The target is molybdopterin adenylyltransferase from Archaea.

Target sequence: MDISLPHKENLPASYRCAILTISTSRYEKYKKADRPERAEDVSGKLIWGMLQVQGGQIVHYELIPDNIEMIRDALKNCLYSEADVVILNGGTGISPQDVTIEAVMPFFEKEMPGFGELFRYKSLEQIGNAVILTRAIAGVARQKAIFCLPGSPNAVKMALELVLPEMGHIIKHMKGQ

Starting binder sequence: QTLSDEEALNMYEQALAYIEMREAKFEKKRKKNGDSAEAAEEFLIGDDDEYLDEVAAFFAQFN

Co-folded model of the target and the binder:
């Protein structure tokens, strides 16, 4: 069992999180799911667990197909909600069906390009030059942090290991504190 | 409602167990085939249709 961060002592008193899983195959099979286990969503389970044991409160989970308008609608709902952090996972590759980054990027008031750079740097040990094909982005909109991650459980685990130690700082800065 | 901290930890541990099983399976296949291309695709593509049945079977052991 490897939880690399201290529980709760090093994070803000609380922060609220939304998880959006983008997967056409899961959506076709499970339709609307309000929990990752109802969609066989290993990556969603990992995100939920890692965030909550580190002090996050999950206030929303949604399964969405690879459709730009549906992703944007779900993201807009999160941006007008009490969520402080929105984690989207899936649909970030370079195939024609991968539209998550294209859906989300226009919403950013500020980008955090260091996230994607660090993610690819850390991924080199596992996949070598194939990191050229990986896309992961982060940004801020309406005082909320938004992360778009690849959908695989390995990628999600790596991404959150990078982000969680800095989450308190990210939330502080995006709120002007 | 939200999950208790114990429920969230359990969900995290089960997801880690799945990752470990998948990594061992792909590492064995990569050594047999002498190529890491499939491991790289695991990182890039994420879950697809052929993994959903495997996921369901794996998590059936936990309820």
């Amino acid at each position: 069992m490897d939880i690399s961060l201290p529980h709760k002592e090093n994070l803000p008193a609380s922060y609220r999180c939304a998880i959006l899983t983008i997967s056409t195959s899961r959506y076709e099979k499970y339709k609307k799911a309000d929990r990752p286990e109802r969609a066989e969503d290993v990556s969603g389970k990992l995100i939920w667990g890692m965030l909550q044991v580190q002090g996050g409160q999950i206030v929303h989970y949604e399964l969405i197909p690879d459709n730009i308008e549906m992703i944007r609608d779900a993201l807009k709902n999160c941006l007008y909600s009490e969520a402080d952090v929105v984690i989207l996972n899936g649909g970030t590759g370079i195939s024609p069906q991968d539209v998550t980054i294209e859906a989300v990027m226009p919403f950013f008031e500020k980008e955090m390009p260091g996230f994607g750079e660090l993610f690819r740097y850390k991924s080199l040990e596992q996949i070598g030059n194939a990191v050229i094909l990986t896309r992961a982005i982060a940004g801020v909109a309406r005082q909320k942090a938004i992360f778009c991650l690849p959908g695989s459980p390995n990628a999600v685990k790596m991404a959150l290991e990078l982000v969680l130690p800095e989450m308190g700082h990210i939330i502080k800065h995006m709120k002007g504190q | 409602q939200t999950l208790s901290d114990e429920e969230a930890l359990n969900m995290y541990e089960q997801a880690l167990a799945y990752i470990e099983m998948r990594e061992a399976k792909f590492e064995k296949k990569r050594k047999k085939n002498g190529d890491s291309a499939e491991a790289a695709e695991e990182f890039l593509i994420g879950d697809d249709d052929e993994y959903l049945d495997e996921v369901a079977a794996f998590f059936a052991q936990f309820n």

All structures here are computed, and the effect of each mutation is inferred from the modelled interface rather than measured.

## Variant 1: Leu3Lys

Leu3Lys, in the loop at the binder's N-terminus, is predicted to weaken binding. In the starting design, Leu3 rests against target Trp48 and its backbone hydrogen-bonds to target Gln52. Lysine holds neither contact. Farther away, binder Glu23 loses its hydrogen bond to target Asn154, and binder Phe59 leaves target Lys45. A branched hydrocarbon probably covers the tryptophan ring better than a flexible, charged chain does. The starting design remains the running best.

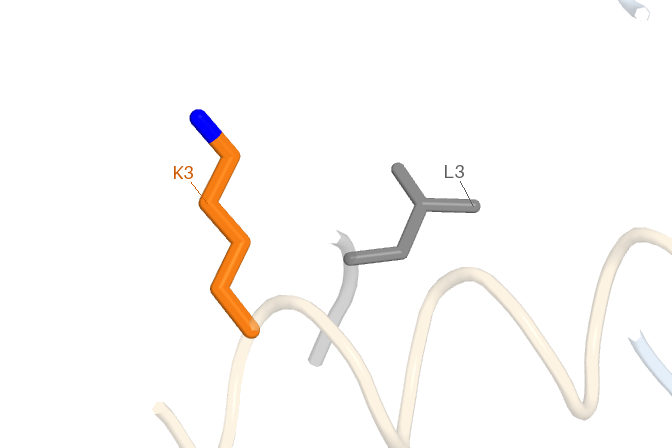
Leu3Lys, with the old binder laid onto the new pose and no target residue near enough to draw; close-ups show the old side chain in gray, the new one in orange and any target residues in blue. The close-ups each come from a single predicted structure, whose polar contacts are dashed; the text follows the consensus of the predictions, so the two can differ.

## Variant 2: Ile19Val

With Ile19Val, in the binder's first helix, predicted affinity increases. Isoleucine touches target Leu46, Pro153 and Lys157. Valine, one carbon smaller, gives up Leu46, keeps the other two and adds a backbone hydrogen bond to target Asn154, while binder Glu23 loses its own bond to that residue.

New contacts also appear along the helix: binder Ala15 meets target Lys45, binder Phe26 meets target Gln126, and binder Arg30 hydrogen-bonds to the backbone of that glutamine. The smaller side chain may let the helix settle more snugly against the target. This variant becomes the running best.

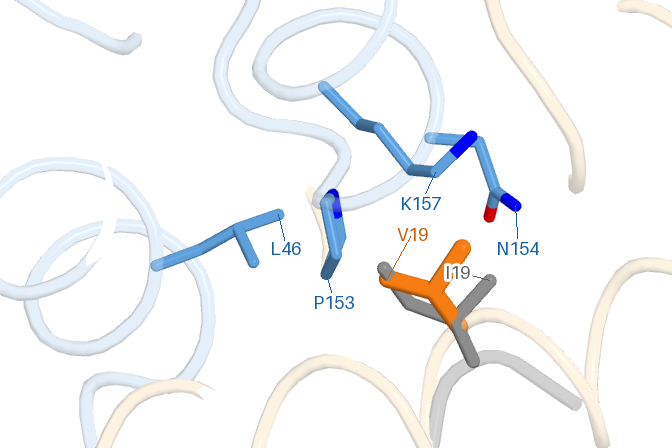
Ile19Val beside target Leu46, Pro153, Asn154 and Lys157.

## Variant 3: Ala37Pro

Ala37Pro, in the binder's second helix, is predicted to be harmless but brings no gain. Neither residue makes a lasting contact with the target. Proline often disrupts helices, but it is usually accepted near their beginning, which may be why it is tolerated here. The running best keeps Ala37.

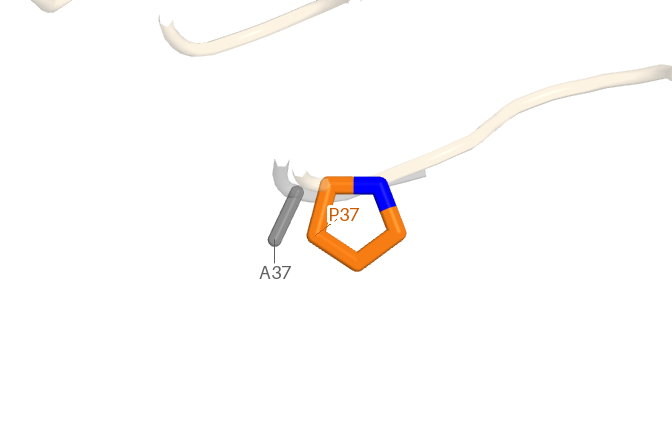
Ala37Pro, with no target residue close enough to be drawn.

## Variant 4: Leu16Phe and Asp47Gly

Together, Leu16Phe and Asp47Gly are predicted to be harmful. Position 16, in the binder's first helix, touches target Lys157 with either side chain. The larger change in contacts is in the loop after the second helix. There, in the running best, binder Asp47 lies against target Gly90 and Gly151 and hydrogen-bonds to the backbones of target Gly91 and Gly151, although it also sits near the like charges of target Asp66 and Asp98.

Glycine removes that possible repulsion, but all the favorable contacts go with it. Gains elsewhere, including a salt bridge from binder Glu23 to target Lys157, do not make up the difference. Losing the aspartate's hold on the target backbone is a plausible cause, though the two mutations cannot be separated. Neither is kept.

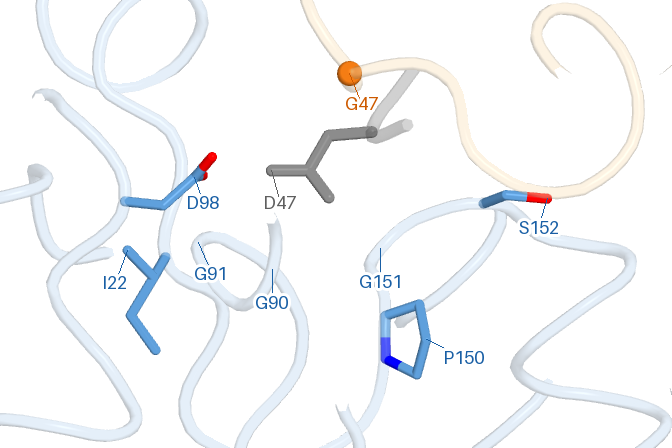
Asp47Gly among target Ile22, Gly90, Gly91, Asp98, Pro150, Gly151 and Ser152.

## Variant 5: Met11Tyr and Leu44Phe

The pair Met11Tyr and Leu44Phe is predicted to strengthen binding. In the binder's first helix, Met11 touches target Lys45 and Trp48; tyrosine keeps both and extends to target Pro36 and Glu37. In the second helix, Leu44 sits among target Ser123, Ile127, Asn154, Ala155 and Met158. Phenylalanine retains these, reaches target Phe119 and makes a backbone hydrogen bond to target Ser152. Its neighbor, binder Phe43, loses a backbone bond to that serine but gains contact with target Ile127.

Both sites seem to have room for an aromatic ring that covers more surface, although the benefit cannot be assigned to either mutation alone. Both enter the running best.

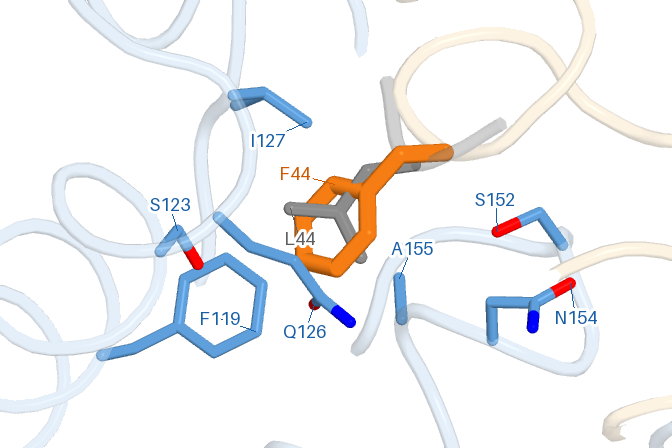
Leu44Phe surrounded by target Phe119, Ser123, Gln126, Ile127, Ser152, Asn154 and Ala155.

## Variant 6: Tyr11Phe and Arg30Tyr

Predicted affinity decreases sharply with Tyr11Phe and Arg30Tyr, both in the binder's first helix. Phe11 lacks the hydroxyl but touches the same target residues as tyrosine: Pro36, Glu37, Lys45 and Trp48. Tyr30 has no stable contact, so the arginine's hydrogen bond to the backbone of target Gln126 disappears.

The binder also loses the Val19 backbone bond to target Asn154, the Phe43 contact with target Gln126 and the Phe44 contact with target Met158. This pattern suggests loosening around the first two helices where Arg30 lies, but a role for the missing hydroxyl cannot be excluded. Both mutations are dropped.

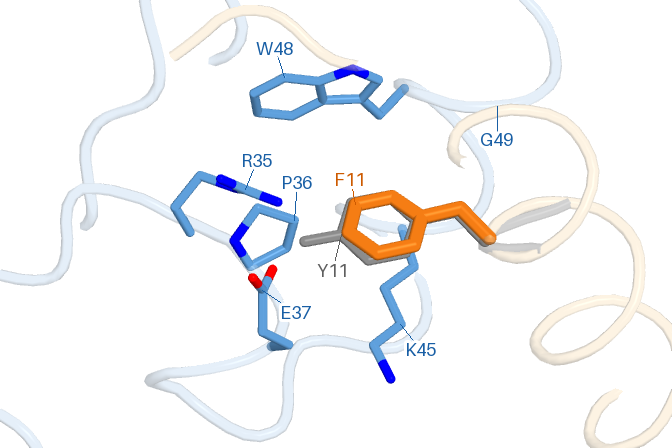
Tyr11Phe with target Arg35, Pro36, Glu37, Lys45, Trp48 and Gly49.

## Variant 7: Phe44Tyr

Phe44Tyr is predicted to be tolerated, leaving binding about the same. The ring stays in its pocket beside target Phe119 and Ile127, and the backbone bond to target Ser152 persists. Tyrosine adds a hydrogen bond to target Ser123 but no longer touches target Met158, and binder Phe43 loses target Gln126. The polar gain and the lost packing may roughly cancel. Phe44 stays in the running best.

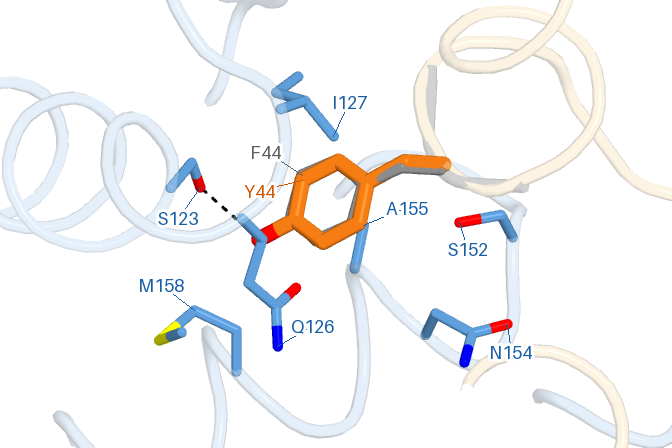
Phe44Tyr next to target Ser123, Gln126, Ile127, Ser152, Asn154, Ala155 and Met158.

## Variant 8: Arg30Leu

On its own, Arg30Leu is predicted to be damaging. Leucine cannot replace the hydrogen bond from binder Arg30 to the backbone of target Gln126, and it finds no other partner. Binder Phe43 also loses target Ile127, and binder Asp47 no longer presses against target Gly90 and Gly151. Since tyrosine also fails to engage the target from here, the arginine's long reach and hydrogen-bond donors probably matter at this stage. The running best is unchanged.

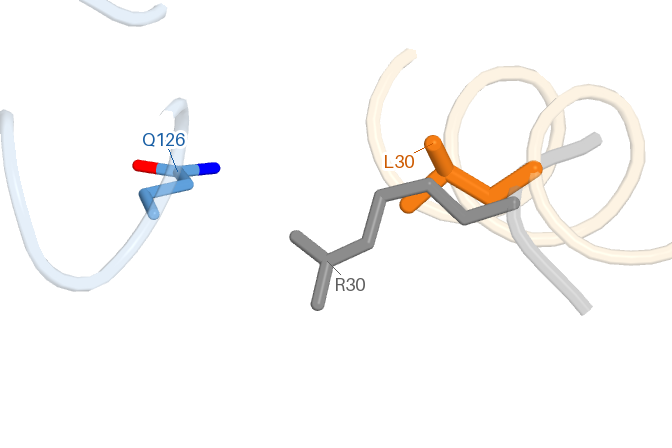
Arg30Leu near target Gln126.

## Variant 9: Ile45Asn

Ile45Asn, in the binder's second helix, is predicted to be advantageous. Isoleucine makes nonpolar contacts with target Ile127, Ala130 and Leu133. Asparagine exchanges these for a hydrogen bond to the backbone of Leu133.

The surrounding interface shifts too. Binder Arg22 gains target Pro153, binder Glu41 gains target Leu133, and the binder Asp47 backbone bonds to target Arg26. Meanwhile binder Phe26, Phe44 and Asp47 lose contact with target Ile127, Asn154 and Gly90, respectively. Although the site looks hydrophobic, it offers an accessible backbone group, and a small amide may suit that better than a branched hydrocarbon. Asn45 is carried forward in the new running best.

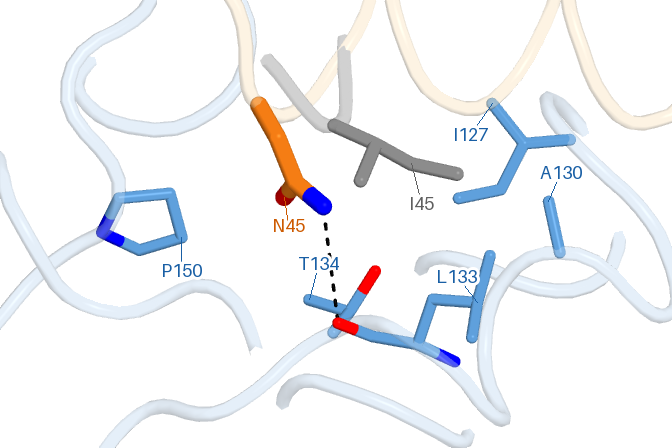
Ile45Asn with target Ile127, Ala130, Leu133, Thr134 and Pro150.

## Variant 10: Glu13Trp

Glu13Trp, in the binder's first helix, is predicted to be neutral. Glutamate only grazes target Met1, and tryptophan settles on nothing. Binder Leu9 picks up target Val53 without an evident benefit. A large ring presumably adds little where it has no surface to cover, and the mutation is not kept.

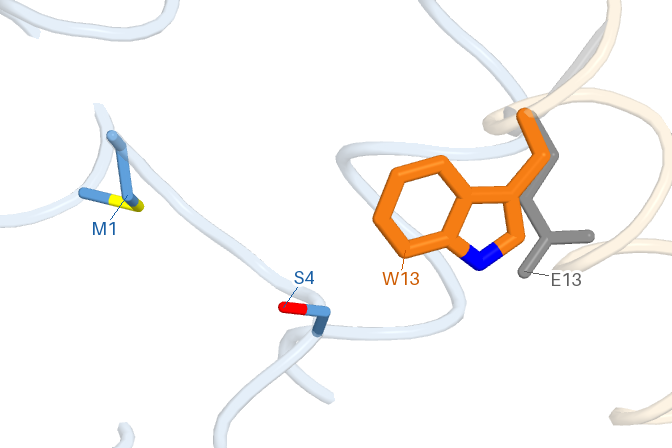
Glu13Trp near target Met1 and Ser4.

## Variant 11: Val19Tyr

Val19Tyr is predicted to weaken binding. In the running best, binder Val19 touches target Pro153 and Asn154 and makes a backbone hydrogen bond to the latter. Tyrosine touches both and reaches target Lys157, but the hydrogen bond is gone, as is the one from binder Asn45 to the target Leu133 backbone.

New contacts from binder Gln14 to target Lys45 and from binder Leu52 to target Lys29 do not compensate. Valine is favored over both isoleucine and tyrosine, which suggests that extra bulk here keeps the helix from seating closely. Val19 remains.

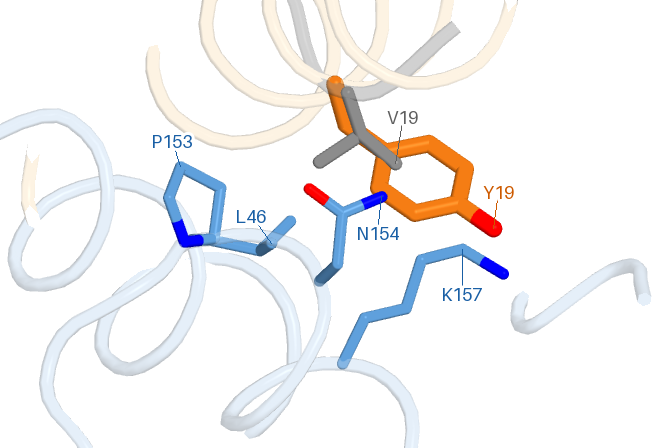
Val19Tyr beside target Leu46, Pro153, Asn154 and Lys157.

## Variant 12: Tyr18Thr

With Tyr18Thr, in the binder's first helix, predicted affinity decreases. Tyrosine spans target Val42 and Pro153, whereas threonine reaches only Val42. Binder Leu3 also loses target Arg35, and binder Asp47 loses target Gly151 and its backbone bond to target Arg26. Hydrogen bonds do form from binder Gln14 to target Lys45 and from the binder Phe43 backbone to target Ser152. Even so, threonine appears too short to bridge the two nonpolar residues, and the running best keeps Tyr18.

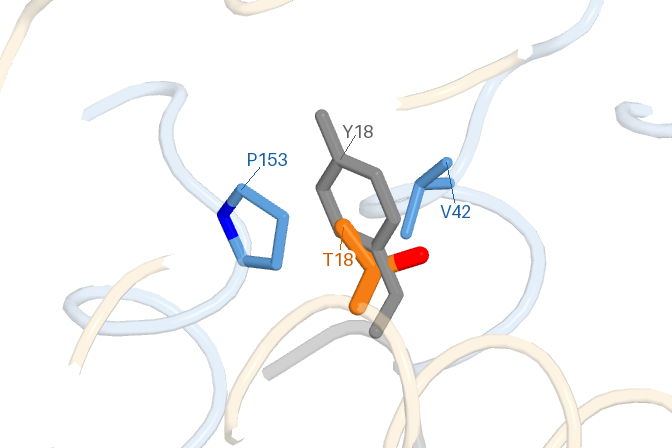
Tyr18Thr with target Val42 and Pro153.

## Variant 13: Tyr11Ile and Arg22Gln

Tyr11Ile and Arg22Gln, both in the binder's first helix, are together predicted to be very damaging. Ile11 retains target Lys45 and Trp48 but loses target Pro36 and Glu37, including the hydrogen bond that tyrosine makes to Glu37 in the running best. Arg22 lies against target Pro153 and hydrogen-bonds to target Asn154, while glutamine merely brushes Asn154.

Three other hydrogen bonds vanish, from binder Thr2, Val19 and Asn45 to target Arg35, Asn154 and Leu133, respectively. Both replacements probably lack the necessary reach, but their shares of the loss are unknown. Neither is carried forward.

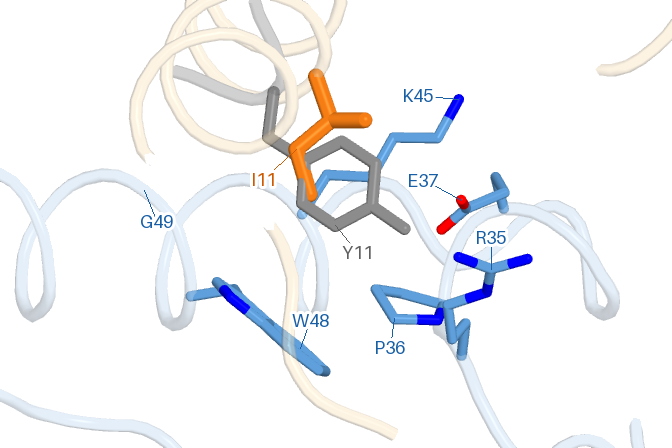
Tyr11Ile with target Arg35, Pro36, Glu37, Lys45, Trp48 and Gly49.

## Variant 14: Leu52Glu

Leu52Glu, in the binder's third helix, is predicted to be harmful. Leucine leans on target Arg26. Glutamate instead forms a salt bridge with target Lys29, but binder Asp53 loses its bridge to that same lysine, so one ion pair simply replaces another.

Binder Asp47 also loses its Arg26 backbone bond and its contact with target Gly151, though it gains a hydrogen bond to target Ser23. Nonpolar cover for the arginine seems more useful than a second acid competing for the lysine. Leu52 stays.

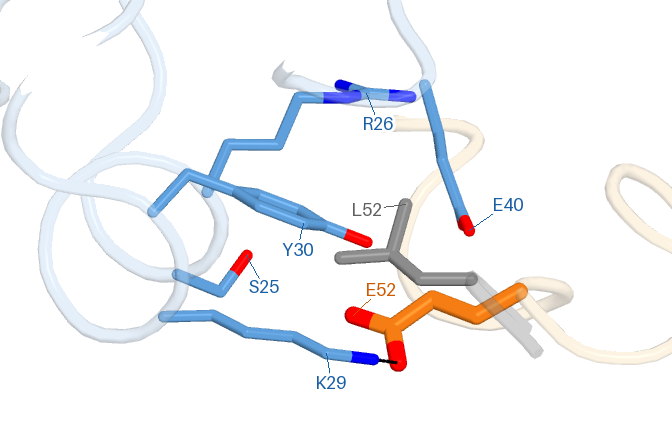
Leu52Glu among target Ser25, Arg26, Lys29, Tyr30 and Glu40.

## Variant 15: Leu3Gln

Leu3Gln is predicted to weaken binding greatly. Glutamine keeps the leucine's contact with target Trp48 and its backbone hydrogen bond to target Gln52, but no longer touches target Arg35. The distant bond from binder Asn45 to target Leu133 is lost as well. These modest changes do not fully explain so large a drop. Still, both lysine and glutamine do worse than leucine, pointing to a preference for a hydrophobic side chain. Leu3 is retained.

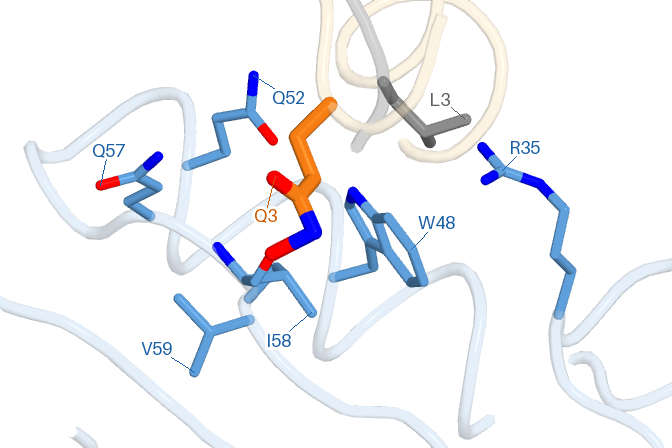
Leu3Gln with target Arg35, Trp48, Gln52, Gln57, Ile58 and Val59.

## Variant 16: Asp5Gln

Predicted affinity decreases with Asp5Gln, at the start of the binder's first helix. Both residues hydrogen-bond to target Gln52, so the local contacts do not explain the result. The differences lie farther off: binder Asn45 switches its hydrogen bond from the target Leu133 backbone to target Thr134, binder Arg22 leaves target Pro153, and binder Asp47 loses its backbone bond to target Arg26. Aspartate often stabilizes the first turn of a helix, which might contribute. The running best keeps Asp5.

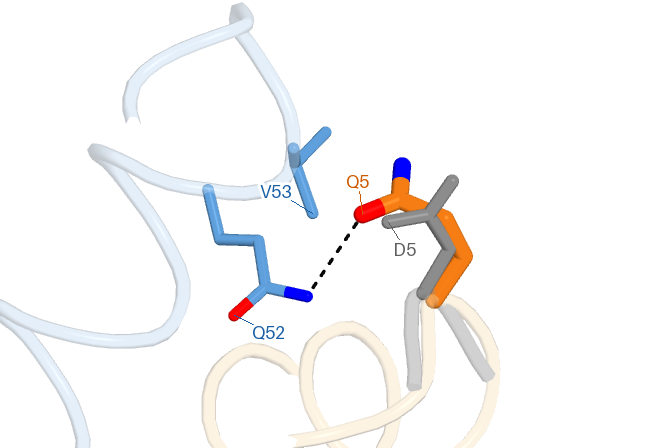
Asp5Gln near target Gln52 and Val53.

## Variant 17: Tyr18His

Tyr18His is predicted to be harmful. Like threonine, histidine touches target Val42 but misses target Pro153. Binder Gln14 again gains a hydrogen bond to target Lys45, and binder Asp47 again loses target Gly151. A smaller, more polar ring apparently cannot replace tyrosine across this gap, and the mutation is not kept.

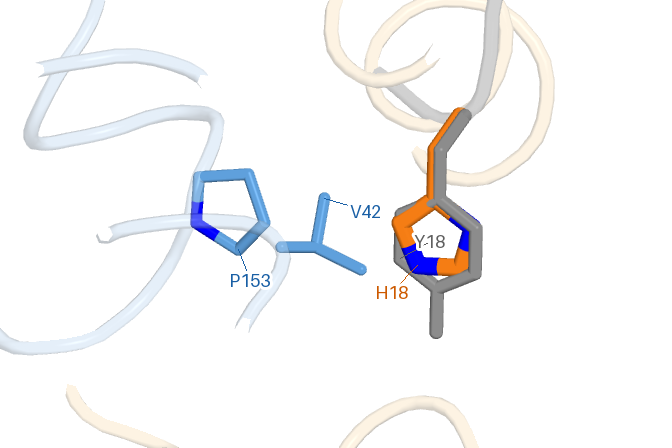
Tyr18His with target Val42 and Pro153.

## The final design and what the target favors

The best design overall is variant 9, carrying Met11Tyr, Ile19Val, Leu44Phe and Ile45Asn. It is predicted to bind far more strongly than the starting design, and its interface is modelled with confidence.

Final binder sequence: QTLSDEEALNYYEQALAYVEMREAKFEKKRKKNGDSAEAAEEFFNGDDDEYLDEVAAFFAQFN

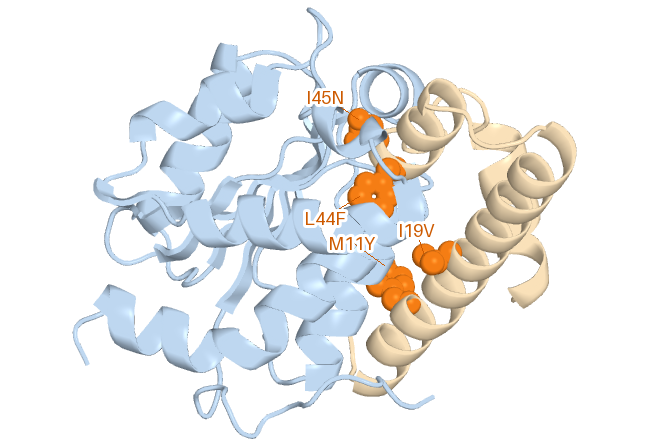
The final complex, with the target in pale blue, the binder in pale orange and the side chains that differ from the start as orange spheres.

Near the binder's N-terminus, the predictions favor hydrophobic Leu3 against target Arg35 and Trp48, and aspartate over glutamine at position 5. Along the first helix, they favor a large ring at binder position 18 to span target Val42 and Pro153, beside a compact valine at 19. Binder Tyr11, reaching target Pro36 and Glu37, and Arg22, bonding to target Asn154, also fit well, though they are changed only in pairs. Arginine is favored over leucine at binder position 30, even though its bond to target Gln126 is not a steady feature of the final model.

In the second helix, binder position 44 accepts phenylalanine or tyrosine in the pocket at target Phe119 and Ile127, while position 45 favors an amide that can bond to the target Leu133 backbone. Beyond it, the favored design keeps binder Asp47 and Leu52 against target Arg26 and leaves target Lys29 to binder Asp53.

The predictions argue against polar replacements for binder Leu3 or Leu52, smaller residues at position 18 and added bulk at 19. Changes at binder positions 13 and 37, which have little or no contact with the target, bring no predicted gain.